# Reading a nanobody interface on a DUF4442 protein, mutation by mutation

The target is the DUF4442 domain-containing protein from Actinomycetota.

Target sequence: MPNVDFDAIAKGMAMAVPFVGYLGIEIEEISAGEATVVLPRRNELTNHVGSQHAGALFTVAETASGAAFVAAFAVRMGDVTPLARSAEIEFLKIASGAITASAKLGVDAAEALAILDAEGKVEFPCEVELSDKSGTVVATATVGWHVRLKDPSPV

Starting nanobody, numbered sequentially along the chain: QVQLQESGGGLVQAGGSLRLSCAASGIIFDDFRVAWYRQTPGKQRERIAIIYLSGKIKYVDSVKGRFTISRDDAKNTMYLQMNSLIPEDTAVYYCNLGRRRGGGPEEFWGRGTQVTVSS

Backbone model:
């Protein structure tokens, strides 16, 4: 991935998922198995007490997980059927202002690809930390990924 | 109507400094990423500095350590402090605001200010 175009990936993800674009979510950094994605502060995204809505927090976490996955599997996306089979989020503190979701696959990207090639499938978590501008962790999320090689058609 | 106005450009000798400003009217900065671009004739416009929504700052290598981007959201103004200027910094400099909305990316550009660095 030496020539990863960060802007092109961000644009492609926004076009693929209209809800992500609607929330104004932006990808700041992306590399194999890691992503930094930001949820802006807007009045439309606040909850009844004026902090970030829980659904928006989950969406930015899910988006960050997807970006980390796409970056890790970029050269193999045509060969695989990916599935985010589970997700959980824990809200730890009031989430005020812009919120940064930092996602990391719970497995080395090269290792995950090797397992996929050897076994035809691989499973791994993606861990996401959500923090405010001060660096305080306000929420955490875990997304469970299941990735399989596409079946060749039997002849 | 959104307007971006750059100021502070001009002619300076190599080794000198300039401070660029970009003031916005008709819009509030706070949910925008802000950036400075520069362009020489016949070449593509290059992003040289950015402040992301997270507050993280990045520079291209050719200006790192010499240029500093900043913003003052209370004044709807962004800045570029340019030190240790070299002739290769000669370009038109543009400020840029960017964000995403439901209808897609939203961007605003200043008109540009010329910076000329003489040897």
């Amino acid at each position: 991935m030496p020539n990863v175009d960060f802007d092109a990936i961000a644009k492609g993800m926004a076009m693929a998922v209209p809800f992500v674009g609607y929330l104004g979510i932006e990808i700041e950094e992306i590399s194999a198995g890691e992503a930094t994605v930001v949820l802006p502060r807007r009045n439309e995204l606040t909850n009844h007490v004026g902090s970030q809505h829980a659904g928006a927090l989950f969406t930015v976490a899910e988006t960050a997980s997807g970006a980390a996955f796409v970056a890790a599997f970029a050269v193999r996306m045509g060969d695989v059927t990916p599935l985010a089979r589970s997700a959980e989020i824990e809200f730890l503190k009031i989430a005020s202002g812009a919120i940064t979701a930092s996602a990391k696959l719970g497995v080395d990207a090269a290792e995950a690809l090797a397992i996929l090639d050897a076994e035809g499938k691989v499973e791994f978590p993606c861990e996401v930390e959500l923090s405010d501008k001060s660096g305080t962790v306000v929420a955490t999320a875990t997304v469970g990924w299941h990735v399989r090689l596409k079946d060749p058609s039997p002849v | 109507q959104v307007q971006l106005q750059e100021s502070g450009g001009g002619l300076v000798q190599a080794g000198g400094s300039l401070r660029l400003s970009c003031a916005a009217s008709g819009i509030i900065f706070d949910d925008f990423r802000v950036a400075w671009y520069r362009q020489t004739p016949g070449k593509q416009r290059e992003r040289i500095a950015i402040i992301y929504l997270s507050g993280k700052i990045k520079y291209v290598d050719s200006v790192k350590g010499r240029f500093t981007i900043s913003r003052d959201d209370a004044k709807n103004t962004m800045y570029l402090q340019m030190n240790s200027l070299i002739p290769e910094d000669t370009a038109v400099y543009y400020c840029n605001l960017g964000r995403r909305r439901g209808g897609g990316p939203e961007e605003f550009w200043g008109r540009g200010t010329q910076v000329t660095v003489s040897s």

The structures and binding effects described here are plausible, but all of them are computed predictions, not measurements.

## CDR3 and CDR2 around Glu26

The first design carries Arg100Val in CDR3, and the mutation is expected to help. In the starting nanobody, the Arg100 side chain lies against the target's Ala14, Gly24 and Glu26, while its backbone hydrogen-bonds to Glu26 and Arg42. Val100 keeps both backbone bonds and rests against Gly21, Gly24 and Glu26. A compact, nonpolar side chain probably suits this glycine-lined surface better than a long, charged one. Val100 enters the current lead.

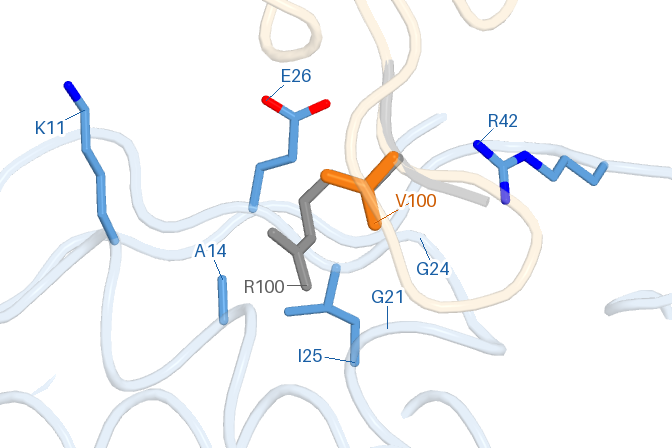
Arg100Val in close-up, with the old side chain in gray, the new one in orange and target residues, including Gly21, Gly24 and Glu26, in blue. In every panel, a dashed line is a polar contact in that particular model; some don't hold up in repeat predictions, and the text doesn't count them.

The next design changes two neighbors in CDR2, Leu53Ile + Ser54Lys. Together they are expected to hurt badly, so the current lead stands. In that lead, Leu53 covers the target's Glu26 and Val38, and Ser54 hydrogen-bonds to Glu28. The model cannot place either replacement reliably, so there are no new contacts to compare. One possible reason is size: lysine is much longer than the serine it replaces. The pair does not show which mutation matters more.

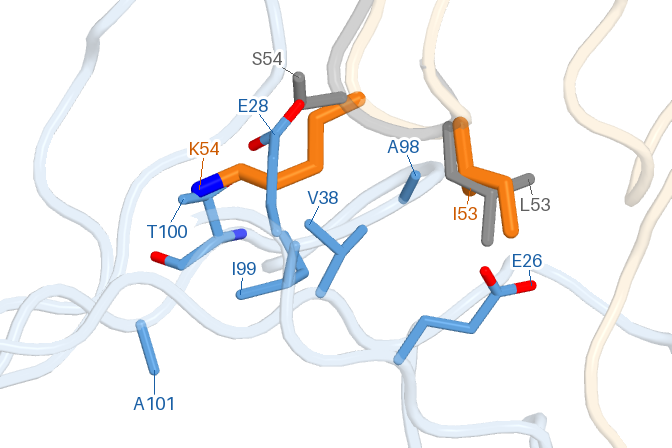
Leu53Ile + Ser54Lys laid onto the earlier design's pose, near the target's Glu26, Glu28 and Val38.

Arg33Tyr in CDR1 + Gly98Val in CDR3 come next, and this pair too is expected to hurt by a wide margin. The current lead is kept. Its Arg33 forms a salt bridge with the target's Glu26, and Gly98 only grazes the same residue. Neither new side chain has a dependable modelled position. Tyrosine cannot replace arginine's positive charge opposite Glu26, which may account for part of the loss, but the effect of Gly98Val cannot be separated from it.

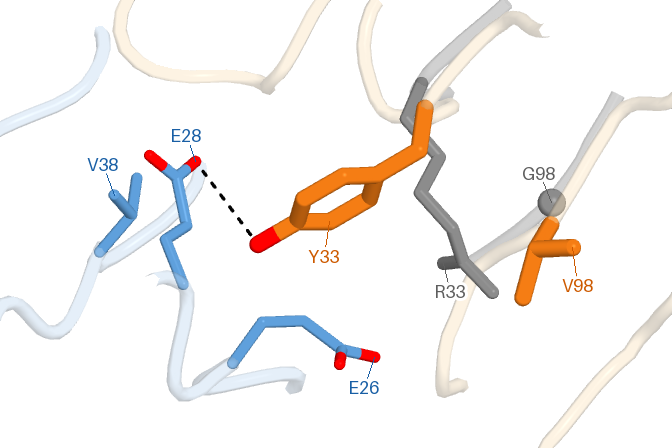
Arg33Tyr + Gly98Val, with the target's Glu26, Glu28 and Val38.

## CDR1 and CDR3 beside the target's arginines

Asp30Phe, in CDR1, is a single mutation and is expected to hurt, so Asp30 stays. That aspartate has no lasting contact with the target, and Phe30 gains only a glancing touch on the target's Arg41. A large nonpolar ring left mostly without a partner is a plausible cost, although the contacts alone do not settle the matter.

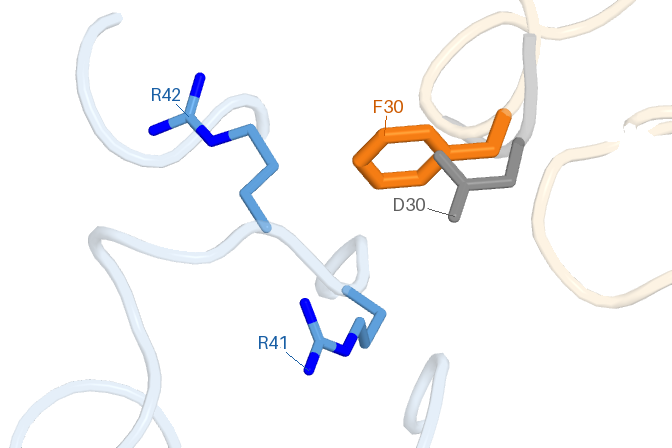
Asp30Phe, with the target's Arg41 and Arg42.

Another design combines Gly55Asn in CDR2 with Arg99Lys in CDR3. The pair is expected to hurt severely and is not carried forward. In the current lead, Gly55 skims the target's Lys133, while Arg99 sits near Arg42, a residue of the same charge. Lysine is also positive, so Arg99Lys would not be expected to relieve that repulsion. This does not explain so large a drop, and with no trustworthy pose for the variant, the cause stays open.

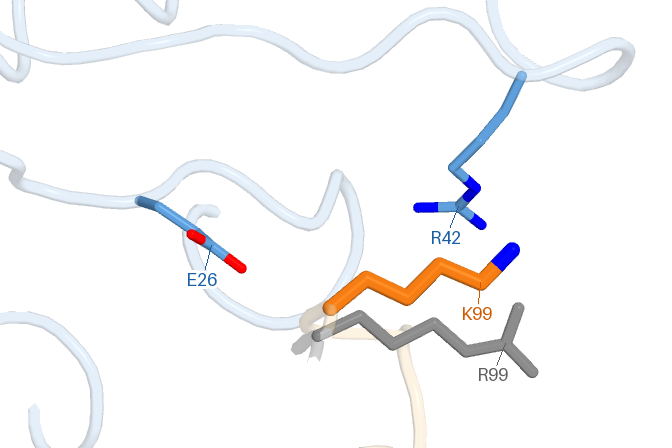
Arg99Lys, with the target's Glu26 and Arg42.

## Leu53 and its neighbors

Arg33Asn + Leu53Val joins CDR1 to CDR2, and the combination is expected to hurt. The current lead does not change. Asn33 still hydrogen-bonds to the target's Glu26, but the salt bridge made by Arg33 is gone. Val53 makes only light contact with Val38, Ala98 and Lys133, where Leu53 lies firmly against Glu26 and Val38. Elsewhere, Ser54 gains contact with Val38, and the Val100 backbone loses its bond to Glu26. The likely theme is a weaker hold from a neutral side chain and a shorter one, though their shares are unknown.

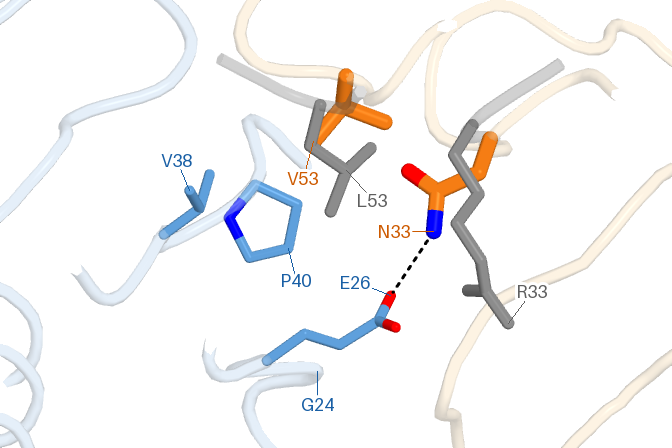
Arg33Asn + Leu53Val, with the target's Glu26, Val38 and Pro40.

Gly98Asn tests the CDR3 glycine alone. It is expected to hurt, and Gly98 remains. The slight touch on the target's Glu26 disappears, and Asn98 finds no steady partner. Two hydrogen bonds appear, one from the Leu53 backbone to Glu28 and one between the backbones of Gly102 and the target's Gly21. Against these, Val100 loses its packing on Gly21 and Gly24. The added side chain may shift the loop enough to pull Val100 away.

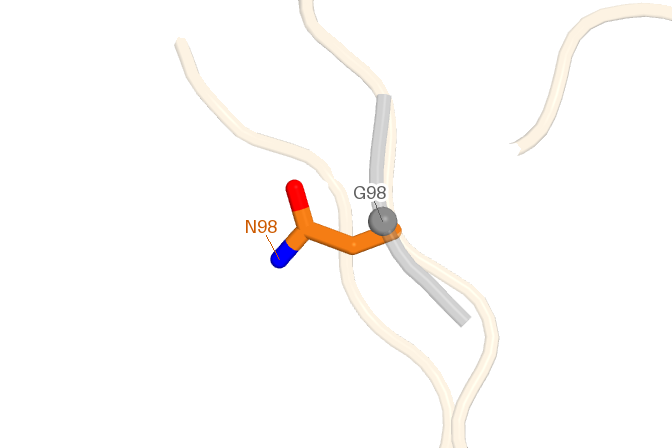
Gly98Asn in CDR3, with no target residue close enough to be drawn.

Leu53Arg returns to the center of CDR2, and it is expected to hurt greatly. Leu53 is retained. The leucine covers the target's Glu26 and Val38, whereas the arginine has no reliable modelled placement. Glu26 could in principle attract a positive charge, but Val38 offers it nothing comparable; losing a nonpolar side chain there is a reasonable, unproven explanation.

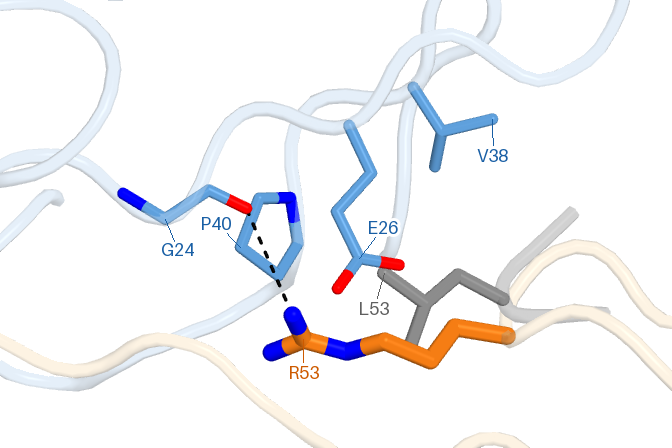
Leu53Arg, with the target's Gly24, Glu26, Val38 and Pro40.

## CDR3 facing Arg42 and Glu44

Asn96Arg + Arg101Tyr places two mutations in CDR3, and together they are expected to help. Both join the current lead. Residue 96 has no steady target contact before or after the change. Arg101 lies against the target's Arg42, a like charge, and also forms a salt bridge with Glu44. Tyr101 gives up that salt bridge but still rests on Arg42, now without a second positive charge. Less repulsion may contribute, but the contacts cannot divide the gain between the two mutations.

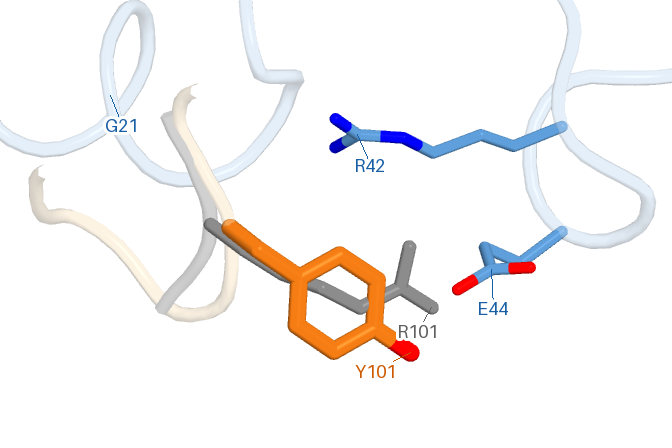
Arg101Tyr, with the target's Gly21, Arg42 and Glu44.

With Arg99Glu, the charge at position 99 is reversed. The mutation is expected to hurt heavily, and Arg99 stays. This is surprising on charge alone, since Arg99 sits near the target's like-charged Arg42 and a glutamate should be attracted to it. The variant has no dependable pose, so the contacts do not explain the result.

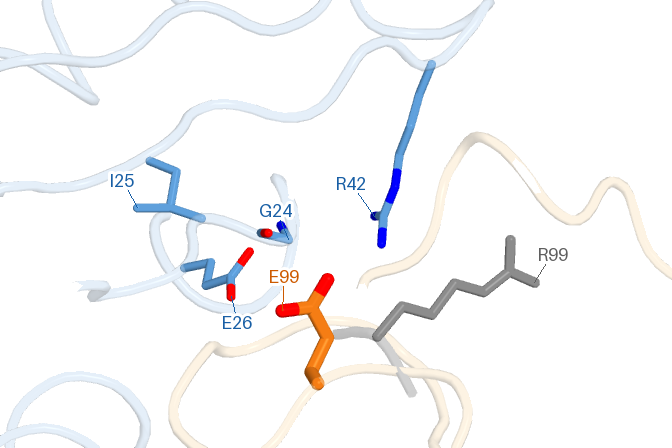
Arg99Glu, with the target's Glu26 and Arg42.

Val100Glu + Tyr101Glu introduces two negative charges side by side. The pair is expected to hurt profoundly, leaving the current lead as it was. Val100 rests against the target's Gly21, Gly24 and Glu26, and Tyr101 against Arg42. No new contacts can be read with confidence. A glutamate at position 100 would probably be repelled by Glu26, but the separate effect of Tyr101Glu is unknown.

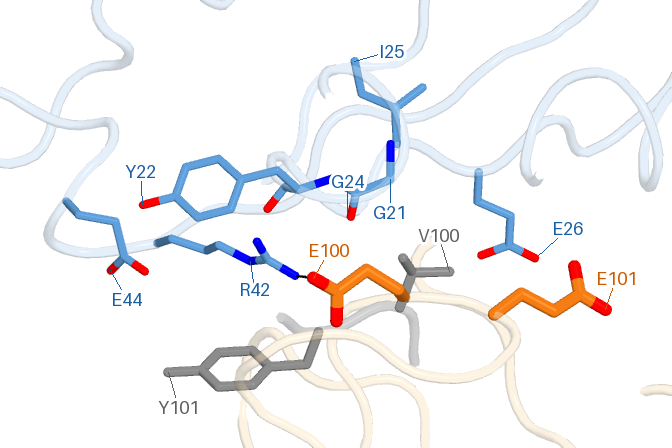
Val100Glu + Tyr101Glu, with the target's Glu26, Arg42 and Glu44.

## Exchanges across the three loops

Tyr52Gln in CDR2 + Tyr101Arg in CDR3 is expected neither to help nor to hurt appreciably, and the current lead is kept. Gln52 lies against the target's Glu28 just as Tyr52 does. Arg101 regains the salt bridge with Glu44, but again brings a positive charge close to Arg42. That attraction and repulsion may roughly cancel, though a hidden offset between the two mutations is also possible.

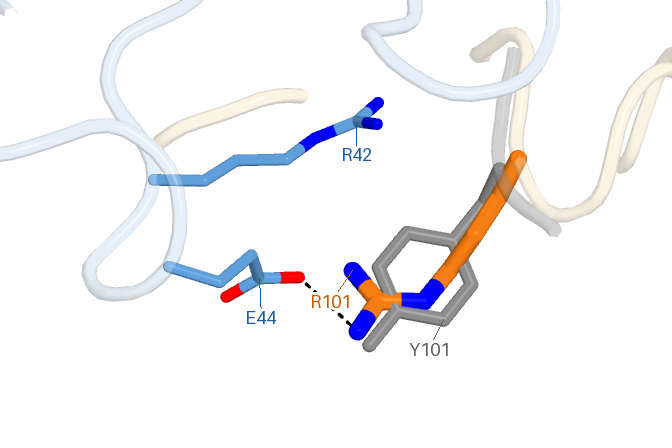
Tyr101Arg, with the target's Arg42 and Glu44.

The conservative pair Arg33Lys + Val100Ile is likewise expected to make little difference, so Arg33 and Val100 remain. Lys33 keeps the salt bridge with the target's Glu26 but not the extra packing of Arg33. Ile100 preserves every listed contact of Val100, including its backbone bonds to Glu26 and Arg42. Similar charge at one position and similar nonpolar character at the other fit the even result.

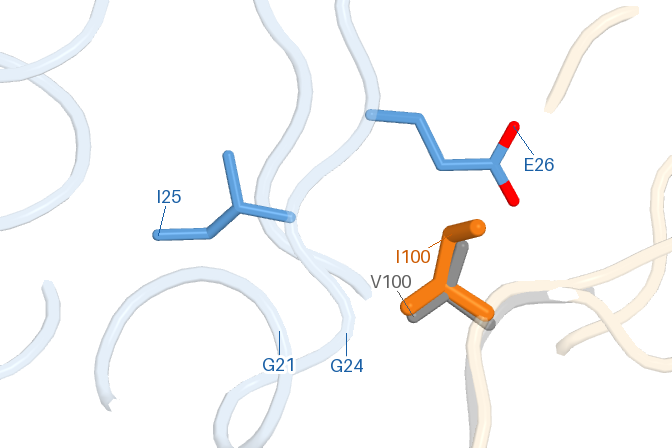
Val100Ile, with the target's Gly21, Gly24 and Glu26.

Ser54Asn + Gly103Tyr pairs CDR2 with CDR3, and it is expected to hurt very strongly. Neither mutation is carried forward. Ser54 hydrogen-bonds to the target's Glu28 through both backbone and side chain, while Gly103 brushes Gly21 and Tyr22. The variant's own contacts are uncertain. Tyrosine is far bulkier than glycine and may not fit so near the target, but Ser54Asn could also contribute.

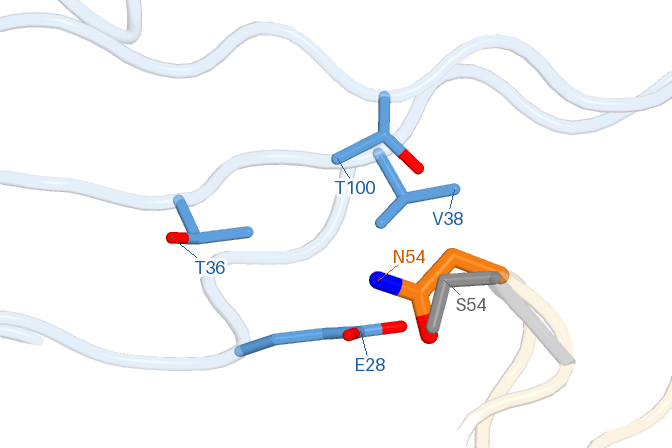
Ser54Asn laid onto the earlier design's pose, with the target's Glu28, Val38 and Thr100.

Asp31Ser, in CDR1, is expected to hurt, and Asp31 stays. The aspartate lies against the target's Arg42 and forms a salt bridge with it; Ser31 only brushes Arg41 and Arg42. Tyr101 gains a hydrogen bond to Glu44, and Arg99 no longer sits close to Arg42, yet the Val100 backbone loses its bond to Arg42. Losing the negative charge opposite Arg42 is the simplest likely reason.

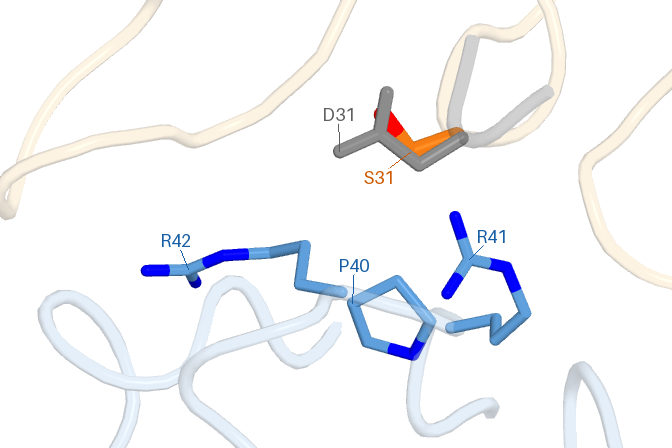
Asp31Ser, with the target's Pro40, Arg41 and Arg42.

## CDR2 and the end of CDR3 near Phe6 and Asp7

Tyr52Leu in CDR2 + Pro105Leu in CDR3 are expected to help, and both enter the lead. Tyr52 touches the target's Glu28; Leu52 keeps that contact and adds Phe6. Pro105 has no steady target contact, while Leu105 rests against Asp7. Nearby, Arg33 gains packing on Phe6 and a salt bridge with Asp7, and the Arg47 backbone hydrogen-bonds to Asn3. Nonpolar contact between Leu52 and Phe6 is a likely contributor, but the two mutations are not tested apart.

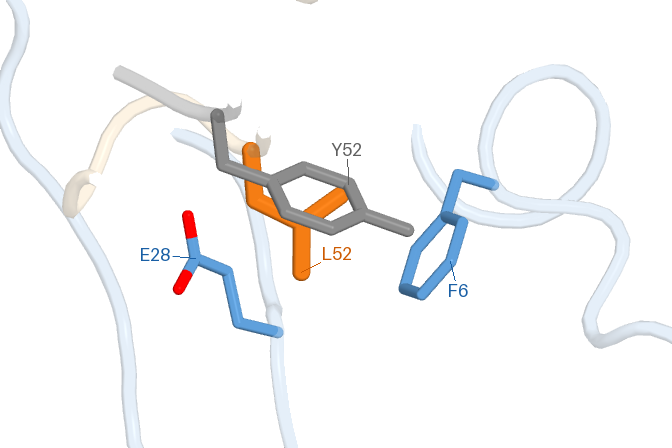
Tyr52Leu, with the target's Phe6 and Glu28.

## The assembled interface

This last lead is the overall best, and it is expected to bind far better than the starting nanobody. It carries Tyr52Leu + Asn96Arg + Arg100Val + Arg101Tyr + Pro105Leu.

Final nanobody sequence: QVQLQESGGGLVQAGGSLRLSCAASGIIFDDFRVAWYRQTPGKQRERIAIILLSGKIKYVDSVKGRFTISRDDAKNTMYLQMNSLIPEDTAVYYCRLGRVYGGGLEEFWGRGTQVTVSS

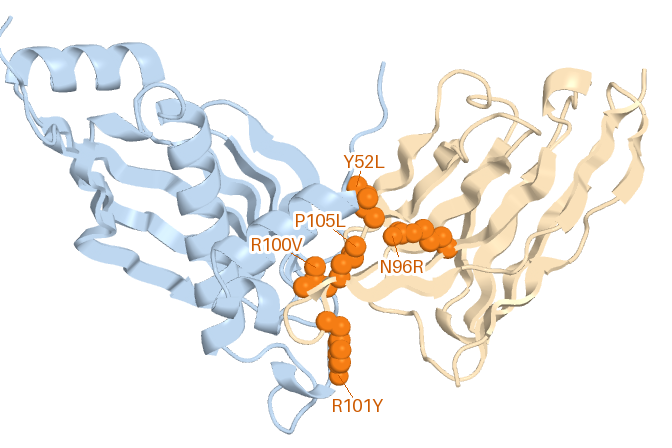
The whole final complex, with the target in pale blue, the binder in pale orange and the side chains that differ from the start as orange spheres.

## What this target wants from a binder

The predictions favor charges that oppose those of the target. Position 33 needs a positive side chain facing Glu26: lysine in place of arginine is part of an even result, while asparagine and tyrosine appear only in pairs that lose. Position 31 favors aspartate opposite Arg42. Lys56, never varied here, pairs with Glu29 in the final model, and Arg96 pairs with Asp7.

Nonpolar side chains suit other places. Position 100 favors valine, with isoleucine apparently tolerated, beside Gly21, Gly24 and Glu26. Leucine is the best choice seen at position 53, over Glu26 and Val38; arginine there is predicted to be very costly. Leucine at 52 reaches Phe6, though its benefit is not separated from that of Leu105.

Position 101 is less decided, since tyrosine and arginine both appear in competitive designs. Ser54 is best left alone, as both pairs that change it fare badly, and so is Gly98, where added side chains are not favored. Arg99 also deserves caution: its replacements do poorly in the predictions, even though its closeness to Arg42 looks unfavorable.